The target is a DUF4878 domain-containing protein from Prevotellaceae.

Target sequence: MTSCGGGGNTPKAVAEKAVKCLQDKDYDKFADLVYMKVKEGEDPEAGKKMLSGMMQGKADKMYEKKGGIKSYEALSEQIDESGESAVVKMKIMYGDGSDKEDDIKLKKDEQGNWKIDMGK

Starting nanobody sequence: EVQLLESGGGEVQPGGSLRLSCAASGFTLSNSYNSWYRQAPGKQREWVSVIGSDGSTYYAESVKGRFTISRDNAKNTLYLQMSSLRAEDTAVYYCAKLTFETVFELYTYWGQGTLVTVKP

Computed backbone of the complex, before any changes:
């Protein structure tokens, strides 16, 4: 199993790592790439475990029906004027030959690291 | 149609206990991740606890050891048993269903909330 936790700190690099984690079914590492606002003194592992478990139950079913993620390509990277939010358009190719384009939203956390912004 | 209906809130003295209930319809609780959140006056909504489809449970540090999340699959009902209540537990408590809108975006179905008041 190749590591999905490496790479740089740009919106494109983080989005690519996130898709790699999904491809590898490494949902714990995927959760590490997601923005989670954690109150002072609160354990961040609870939110990560929740997300990892949700991904395991939902994403496995989604992607297995399509034969898994075969490959992916970042088509664009748009960073907003503040430099604090970004969107990466990702083309994901599946094992059954189908593909889909997803807009992956990202934001910087309090330490300047780009994270997936899954919240609405 | 997904619906979540909380009940069991009320006034209680410090150190007291309450059990909150959340009747779910339009989906099966045991097939999803379901959470309790709370919102104190003038504060942002915060996560309290979650139970996963596999039955695993997680708690915010501030309630760990005092609150217990559970579910009754036959009644499709989520519970939050609260004990050793403190003034800072005063809040509107919300039942929530967490699901994916896309694999990169979460969507939350919210109940209407039930008020818990812990008297000073």
């Amino acid at each position: 199993m190749t590591s999905c936790g490496g790479g740089g700190n740009t919106p494109k690099a983080v989005a690519e790592k996130a898709v790699k984690c999904l491809q590898d079914k490494d949902y714990d590492k995927f959760a590490d790439l997601v923005y989670m606002k954690v109150k002072e003194g609160e354990d961040p592992e609870a939110g990560k475990k929740m997300l990892s478990g949700m991904m395991q139950g939902k994403a496995d079913k989604m992607y297995e029906k399509k034969g898994g993620i075969k490959s992916y390509e970042a088509l664009s990277e748009q960073i907003d004027e503040s430099g604090e939010s970004a969107v990466v358009k990702m083309k994901i190719m599946y094992g059954d030959g189908s593909d889909k384009e997803d807009d992956i939203k990202l934001k910087k956390d309090e330490q300047g690291n780009w994270k997936i912004d899954m919240g609405k | 149609e997904v619906q979540l209906l909380e009940s069991g809130g009320g006034e209680v003295q410090p150190g007291g206990s309450l059990r909150l209930s959340c009747a779910a319809s339009g989906f099966t609780l045991s097939n999803s991740y379901n959470s309790w959140y709370r919102q104190a006056p003038g504060k942002q909504r915060e996560w309290v606890s979650v139970i996963g489809s596999d039955g695993s449970t997680y708690y915010a540090e501030s309630v760990k050891g005092r609150f217990t999340i559970s579910r009754d699959n036959a009644k499709n009902t989520l519970y939050l048993q609260m004990s050793s209540l403190r003034a800072e537990d005063t809040a509107v408590y919300y039942c929530a269903k967490l699901t994916f809108e896309t694999v990169f975006e979460l969507y939350t179905y919210w109940g209407q909330g039930t008020l818990v008041t812990v008297k000073p």

All structures and binding effects described here are computed predictions; none has been measured.

## Step 1: Three aromatics and a serine

The first replacements in the binder are Ser35→Arg + Tyr58→Leu + Phe100→Leu + Phe104→Tyr. Ser35 has no stable contact, and Tyr58 rests on target Lys49. In the CDR3 loop, Phe100 touches target Leu51, Met54, Met55, Lys58 and Met118, while Phe104 sits among target Leu22, Phe30, Ile92, Asp102 and Ile104.

The result is a predicted loss, so the starting design stays. No reliable binding pose emerges. A hydroxyl may be unwelcome in Phe104's mostly oily pocket, but any of the replacements could contribute.

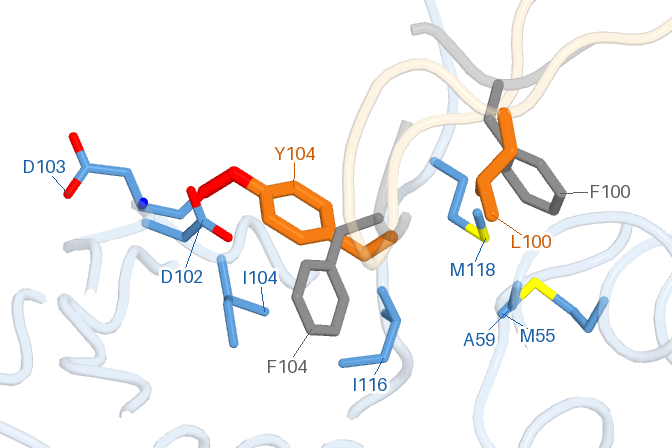
Phe104→Tyr and Phe100→Leu, with old side chains in gray, new ones in orange, and target residues including Met55, Ile104 and Met118 in blue. Each close-up shows one of several predicted models, with close polar atoms joined by dashes; only those that persist from model to model count as bonds in the text.

## Step 2: Either side of Phe104

Next comes Val103→Met + Glu105→Ser. Val103 touches target Met62 and Tyr63, and Glu105 forms a salt bridge with target Lys105.

Predicted affinity rises, making this the best design so far. Met103 reaches target Leu22, Met55, Lys58, Ala59 and Met62, while Ser105 only grazes target Met118. The longer, flexible methionine probably fills this hydrophobic space better, though its effect is not isolated. The salt bridge appears dispensable.

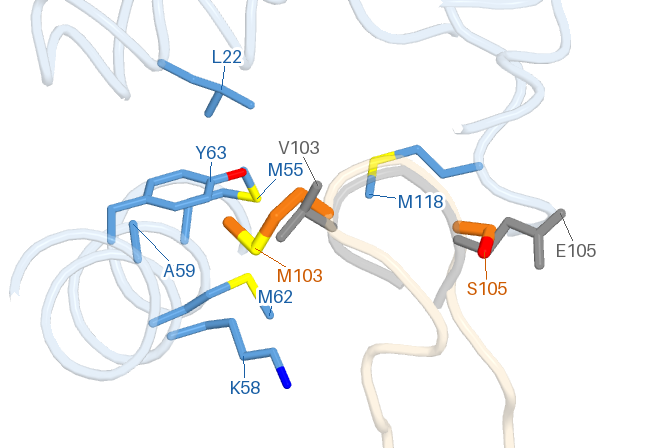
Val103→Met and Glu105→Ser, with target Leu22, Met55, Met62 and Met118.

## Step 3: Along CDR3

This step tries Phe100→Tyr + Thr102→Ile + Phe104→Val + Ser105→Asn. Phe100 lies against target Met54, Met55, Lys58 and Met118, and Phe104's pocket now includes target Val19. Thr102 and Ser105 brush target Asp102 and Met118, respectively.

A large predicted loss rules the set out, and the binder cannot be placed with confidence. Valine is plausibly too small for the space Phe104 fills, and a hydroxyl at position 100 may suit the target's methionines poorly.

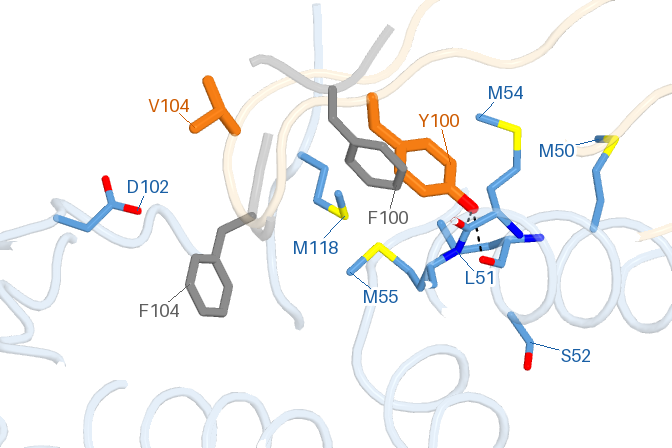
Phe104→Val and Phe100→Tyr, with target Met54, Met55, Asp102 and Met118.

## Step 4: Two leucines

The replacements are Leu98→Ile + Leu106→Trp. Leu98 touches target Met50 and Met54. Leu106 leans on target Met118, and their backbones share a hydrogen bond.

The pair is predicted to be damaging and is dropped. Ile98 keeps only Met54. Trp106 spreads over target Leu51, Met118 and Gly119 and bonds to the backbone at Met118 and Lys120, while binder Tyr33 gains a bond to the Met54 backbone. These added contacts do not explain the loss; weaker packing at 98 or the bulk of tryptophan might.

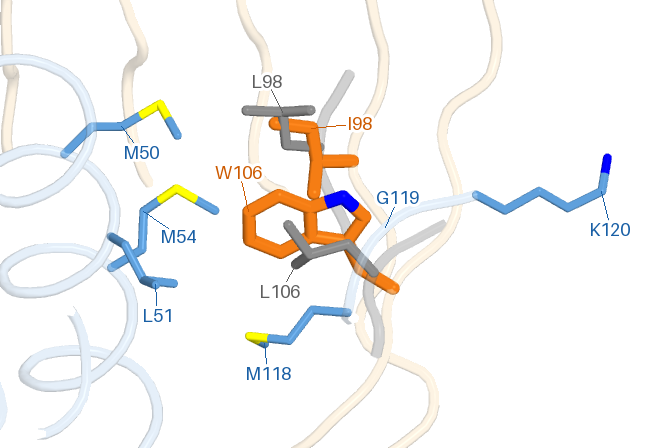
Leu106→Trp and Leu98→Ile, with target Met50, Met54, Met118 and Lys120.

## Step 5: A ring and a charge

Val50→Phe + Leu106→Arg changes the binder residues resting on target Met50 and Met118, respectively.

Predicted affinity falls, and neither is kept. Phe50 touches target Met50 and Met54. Arg106 retains the backbone bond but lies against target Lys120 instead of Met118, and binder Met103 loses target Met55. Trading a hydrophobic contact for a positively charged neighbor could be costly for arginine, as could crowding at position 50.

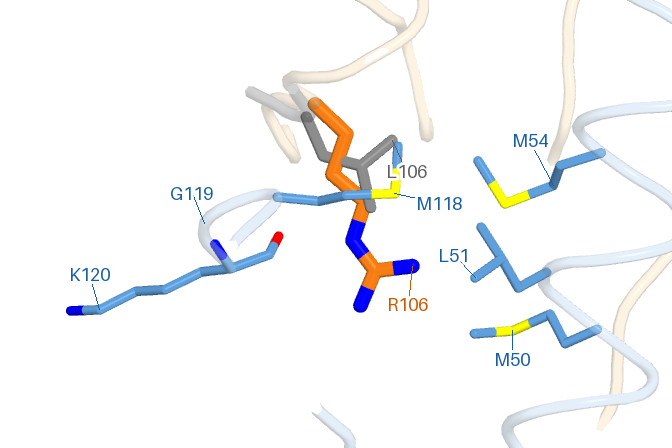
Leu106→Arg, with target Met118, Gly119 and Lys120.

## Step 6: CDR1 and the end of CDR3

Here the set is Ser32→Asn + Ser105→Ala + Leu106→Ile + Thr108→Pro. Ser32 has no lasting contact, Ser105 skims target Met118, Leu106 packs and bonds with it, and Thr108 grazes target Lys120.

This gives a predicted loss, leaving the step 2 design in place. The contacts are essentially unchanged and offer no explanation. Proline may restrict the loop's base unfavorably, but that is a guess.

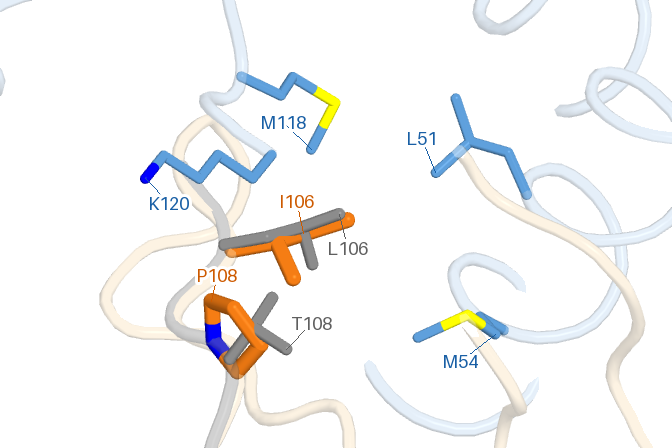
Leu106→Ile and Thr108→Pro, with target Leu51, Met54, Met118 and Lys120.

## Step 7: Positions 100 and 103

Phe100→Ala + Met103→Glu alters two binder residues that share target Met55 and Lys58. Phe100 also covers target Met54 and Met118, and Met103 reaches Leu22, Ala59 and Met62.

Predicted affinity falls, so both are discarded. Ala100 is left with a hydrogen bond from its backbone to Lys58. Glu103 still touches Leu22 and Met55, and adds a hydrogen bond to target Tyr94 and a salt bridge to target Lys100, but sits near the target's negative Asp102. The new polar contacts probably cannot repay the lost hydrophobic packing.

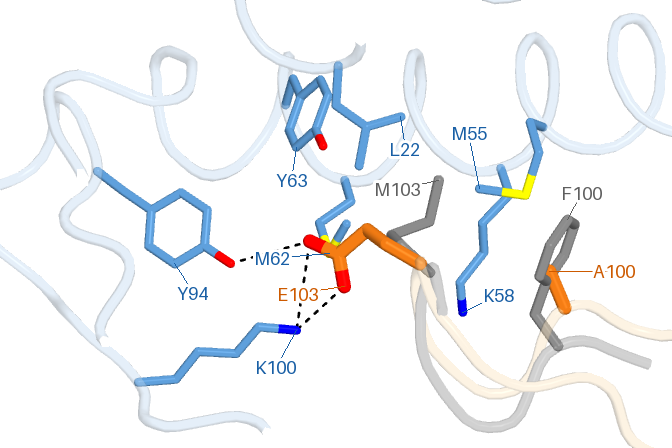
Met103→Glu and Phe100→Ala, with target Met55, Lys58, Tyr94 and Lys100.

## Step 8: Positions 34 and 52

In Asn34→Met + Gly52→Leu, neither original residue touches the target consistently.

The pair is predicted to be advantageous and joins the best design so far. Met34 makes no steady contact, but Leu52 settles onto target Gly53 and Met54. Binder Tyr33 gains a hydrogen bond to the Met54 backbone, and binder Tyr58 picks up target Met50 as Leu98 lets go of it. Leucine likely helps by covering helix surface left open by the target's glycine, though Met34 could act indirectly.

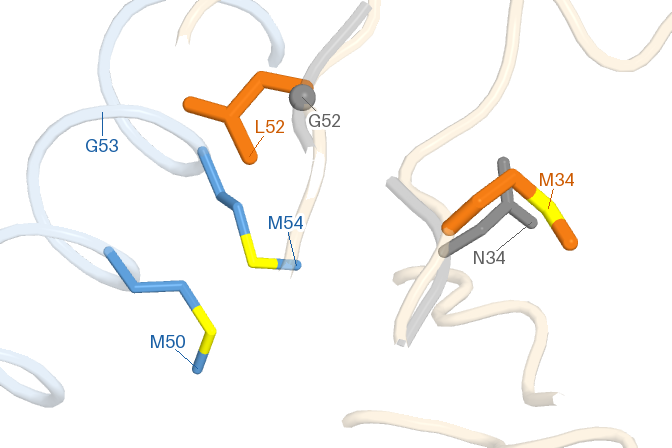
Gly52→Leu and Asn34→Met, with target Met50, Gly53 and Met54.

## Step 9: Tyr58 and a stretch of CDR3

Now the binder receives Tyr58→Phe + Ser105→Ala + Leu106→Ile + Tyr107→Lys. Tyr58 lies on target Lys49 and Met50. Ser105 brushes target Met118, Leu106 bonds to its backbone, and Tyr107 has no regular partner.

The set is predicted to be tolerated, with no clear change, and is not adopted. Phe58 keeps the same contacts, suggesting that the ring matters more than the hydroxyl. Ile106 adds packing against Met118, Ala105 remains marginal, and Lys107 finds no partner.

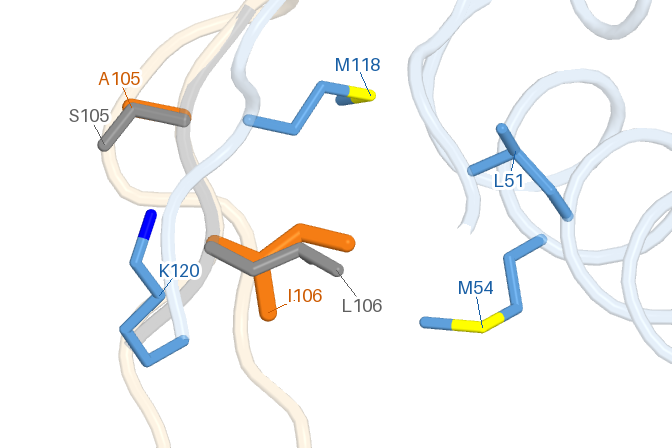
Leu106→Ile and Ser105→Ala, with target Leu51, Met54, Met118 and Lys120.

## Step 10: Positions 50 and 100

This step makes Val50→Tyr + Phe100→Asn. Val50 touches target Met50, while Phe100 covers target Met54, Met55, Lys58 and Met118.

A predicted loss follows, and the step 8 design stands. The binder shifts: Tyr50 meets target Ala46, Gly47 and Met50, and Asn100 retains only Lys58. Binder Tyr33 moves its hydrogen bond to target Gly53, and binder Glu46 loses its salt bridge to target Lys39. Extra bulk at 50 may displace the binder just as asparagine gives up the methionine patch.

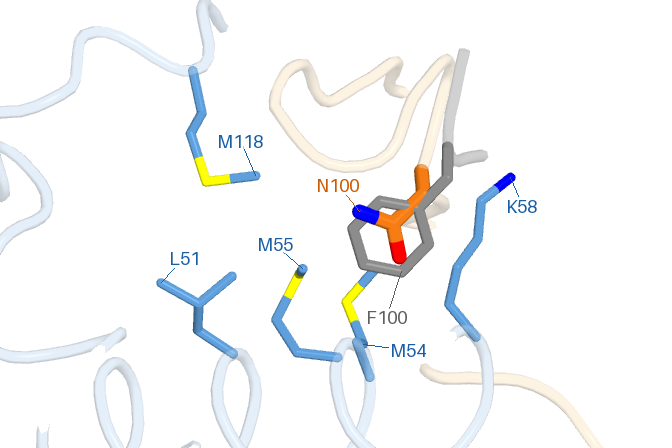
Phe100→Asn, with target Met54, Met55, Lys58 and Met118.

## Step 11: Polar residues in CDR2

Val50→Asp + Tyr58→Asn replaces two binder residues that touch target Met50, with Tyr58 also on Lys49.

Predicted affinity falls and the pair is set aside. In a shifted pose, Asp50 forms a salt bridge with target Lys39, which binder Glu46 loses. Asp50 also approaches the like-charged target Glu42, where Asn58 now rests. Small polar groups seem to be poor substitutes for hydrophobic cover on Met50.

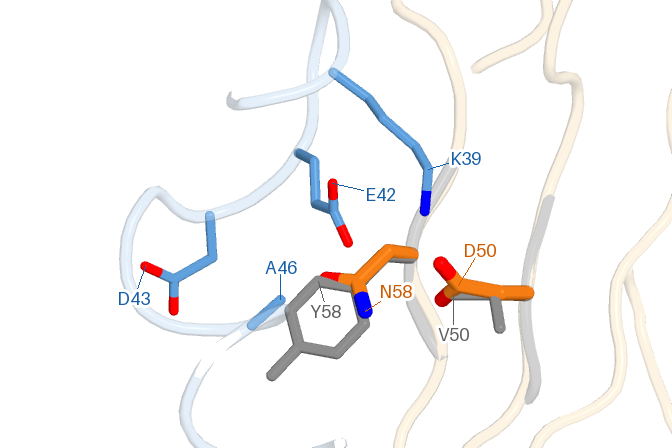
Tyr58→Asn and Val50→Asp near target Lys39, Glu42 and Ala46, with the old binder laid onto the new pose.

## Step 12: An aspartate and a leucine

The replacements are Asp54→Ser + Leu106→Ile. Binder Asp54 has no stable contact, and Leu106 bonds to the backbone of target Met118.

This brings a predicted gain, and both carry forward. Ser54 stays off the target, while Ile106 packs against Met118 and makes backbone bonds with it and target Lys120. Binder Tyr33 adds a bond to the backbone of target Lys58, although Met103 loses target Met55 and Met62. Isoleucine may fit well, but it also appears without a gain in steps 6 and 9, so removing the aspartate's charge could matter too.

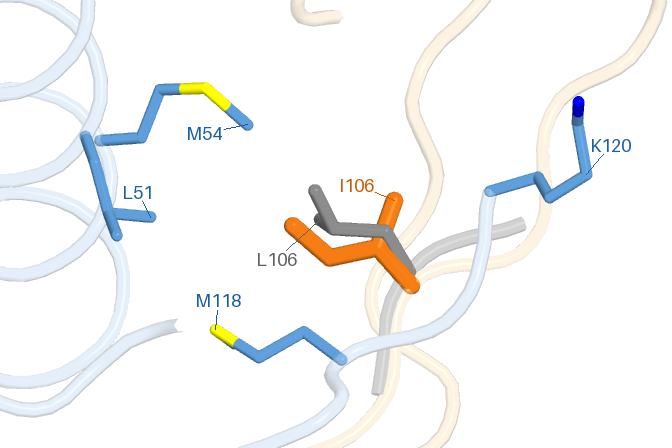
Leu106→Ile, with target Leu51, Met54, Met118 and Lys120.

## Step 13: Across the three loops

Next is Tyr33→Met + Val50→Trp + Tyr58→Glu + Leu98→Asp. Tyr33 bonds to the target backbone at Met54 and Lys58 and, like Leu98, leans on Met54. Val50 and Tyr58 cover target Met50, with Tyr58 also on Lys49.

The combination is predicted to be severely damaging and is rejected. Met33 touches both methionines but loses the hydrogen bonds. Trp50 lies on Lys49 and Met50 and bonds to the backbone of target Ala46, while binder Trp47 loses Met50. Glu58 and Asp98 form salt bridges with target Lys49 and Lys120, respectively. These probably fail to offset the lost tyrosine bonds and the cost of placing charge beside methionines.

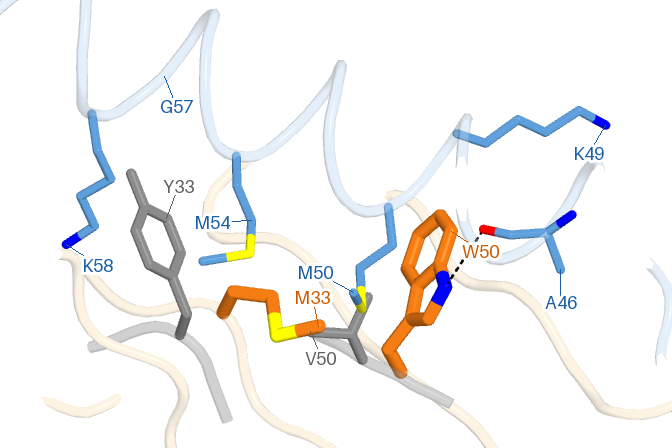
Tyr33→Met and Val50→Trp, with target Ala46, Lys49, Met50, Met54 and Lys58.

## Step 14: Two threonines

In Thr99→Val + Thr108→Ala, the first threonine has no steady partner and the second skims target Lys120.

Predicted affinity is about the same, so the step 12 design remains the best so far. Val99 makes no stable contact, while Ala108 and binder Trp110 now rest against Lys120. Packing on this flexible terminal lysine may be worth little.

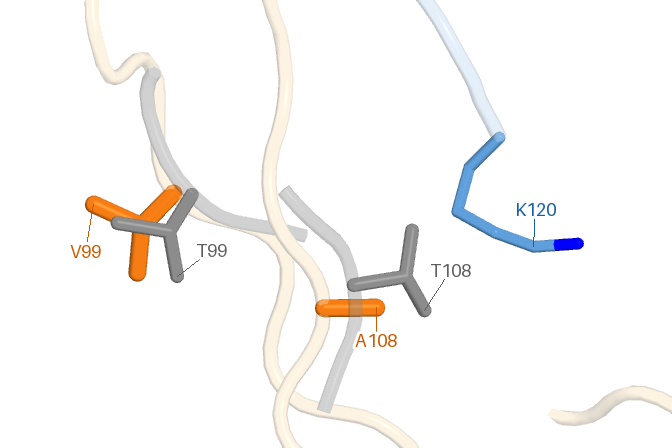
Thr108→Ala and Thr99→Val, with target Lys120.

## Step 15: Serines and threonines

This step combines Ser32→Asn + Ser53→Pro + Thr99→Val + Thr102→Ser. Only Thr102 reaches the target, lightly touching Lys100 and Asp102.

Predicted affinity rises, and all four are kept. Contacts at these positions are unchanged, though binder Met103 regains target Met55 and Leu52 loses target Gly53. That does not clearly explain the gain. An effect on loop shape, perhaps stiffening by proline, is possible.

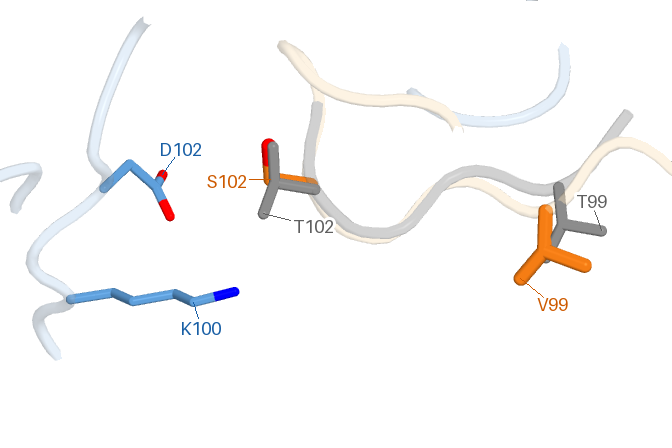
Thr102→Ser and Thr99→Val, with target Lys100 and Asp102.

## Step 16: Tyr33 and CDR3

The set is Tyr33→Gly + Ser102→Tyr + Phe104→Arg + Ile106→Trp. Tyr33 bonds to the target backbone at Met54 and Lys58, and Ser102 grazes target Lys100 and Asp102. Phe104 fills its hydrophobic pocket, and Ile106 holds target Met118.

Predicted affinity falls sharply, and the set is dropped. There is no dependable pose to inspect. Likely causes include putting a charge into the oily pocket and removing the Tyr33 side chain.

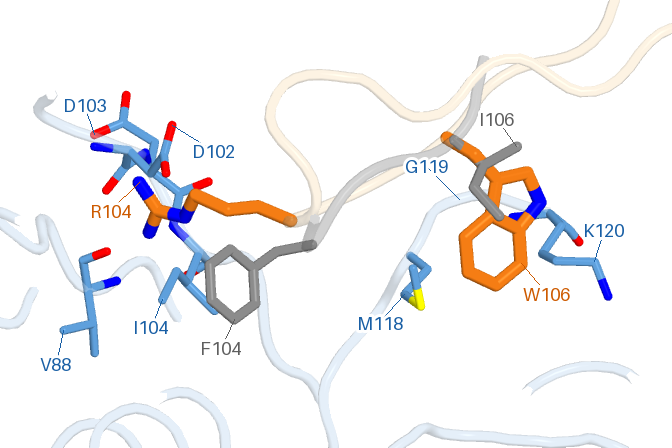
Phe104→Arg and Ile106→Trp near target Asp102, Ile104 and Met118, with the variant laid onto the earlier design's pose.

## What this target wants

The best design overall comes from step 15, with a large predicted gain over the start. It carries Ser32→Asn + Asn34→Met + Gly52→Leu + Ser53→Pro + Asp54→Ser + Thr99→Val + Thr102→Ser + Val103→Met + Glu105→Ser + Leu106→Ile, and its interface is modelled with confidence.

Final sequence: EVQLLESGGGEVQPGGSLRLSCAASGFTLSNNYMSWYRQAPGKQREWVSVILPSGSTYYAESVKGRFTISRDNAKNTLYLQMSSLRAEDTAVYYCAKLVFESMFSIYTYWGQGTLVTVKP

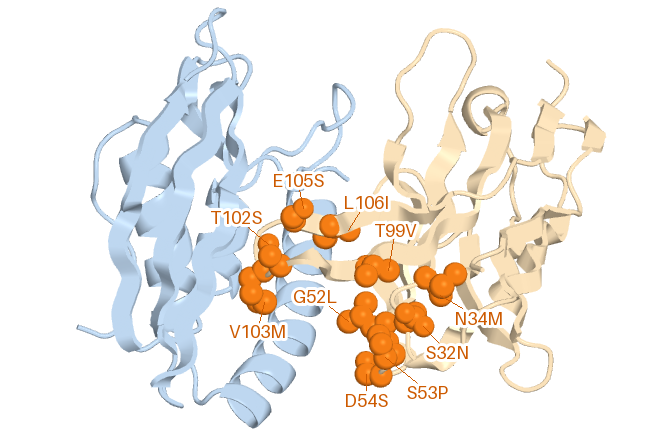
The final complex, with the target in pale blue, the binder in pale orange, and side chains that differ from the start as orange spheres.

The predictions favor a hydrophobic CDR3. Phe104 fills the pocket lined by target Val19, Leu22, Phe30, Ile92 and Ile104. Phe100 covers target Met54, Met55 and Lys58, and a flexible Met103 reaches from target Leu22 to Met62. Position 106 suits a medium-sized aliphatic residue such as isoleucine, with its backbone bonded to target Met118.

Along the target helix bearing Met50 and Met54, they favor binder Tyr33 for its hydrogen bonds, a small valine at 50, leucines at 52 and 98, and an aromatic ring at 58. From the framework, Trp47 adds packing, while Glu46 and Ser62 make polar contacts with target Lys39 and Glu42.

Because the replacements come in groups, individual effects remain inferences. Still, the predictions argue against replacing either CDR3 phenylalanine, enlarging positions 50 or 106, or trading hydrophobic packing for salt bridges.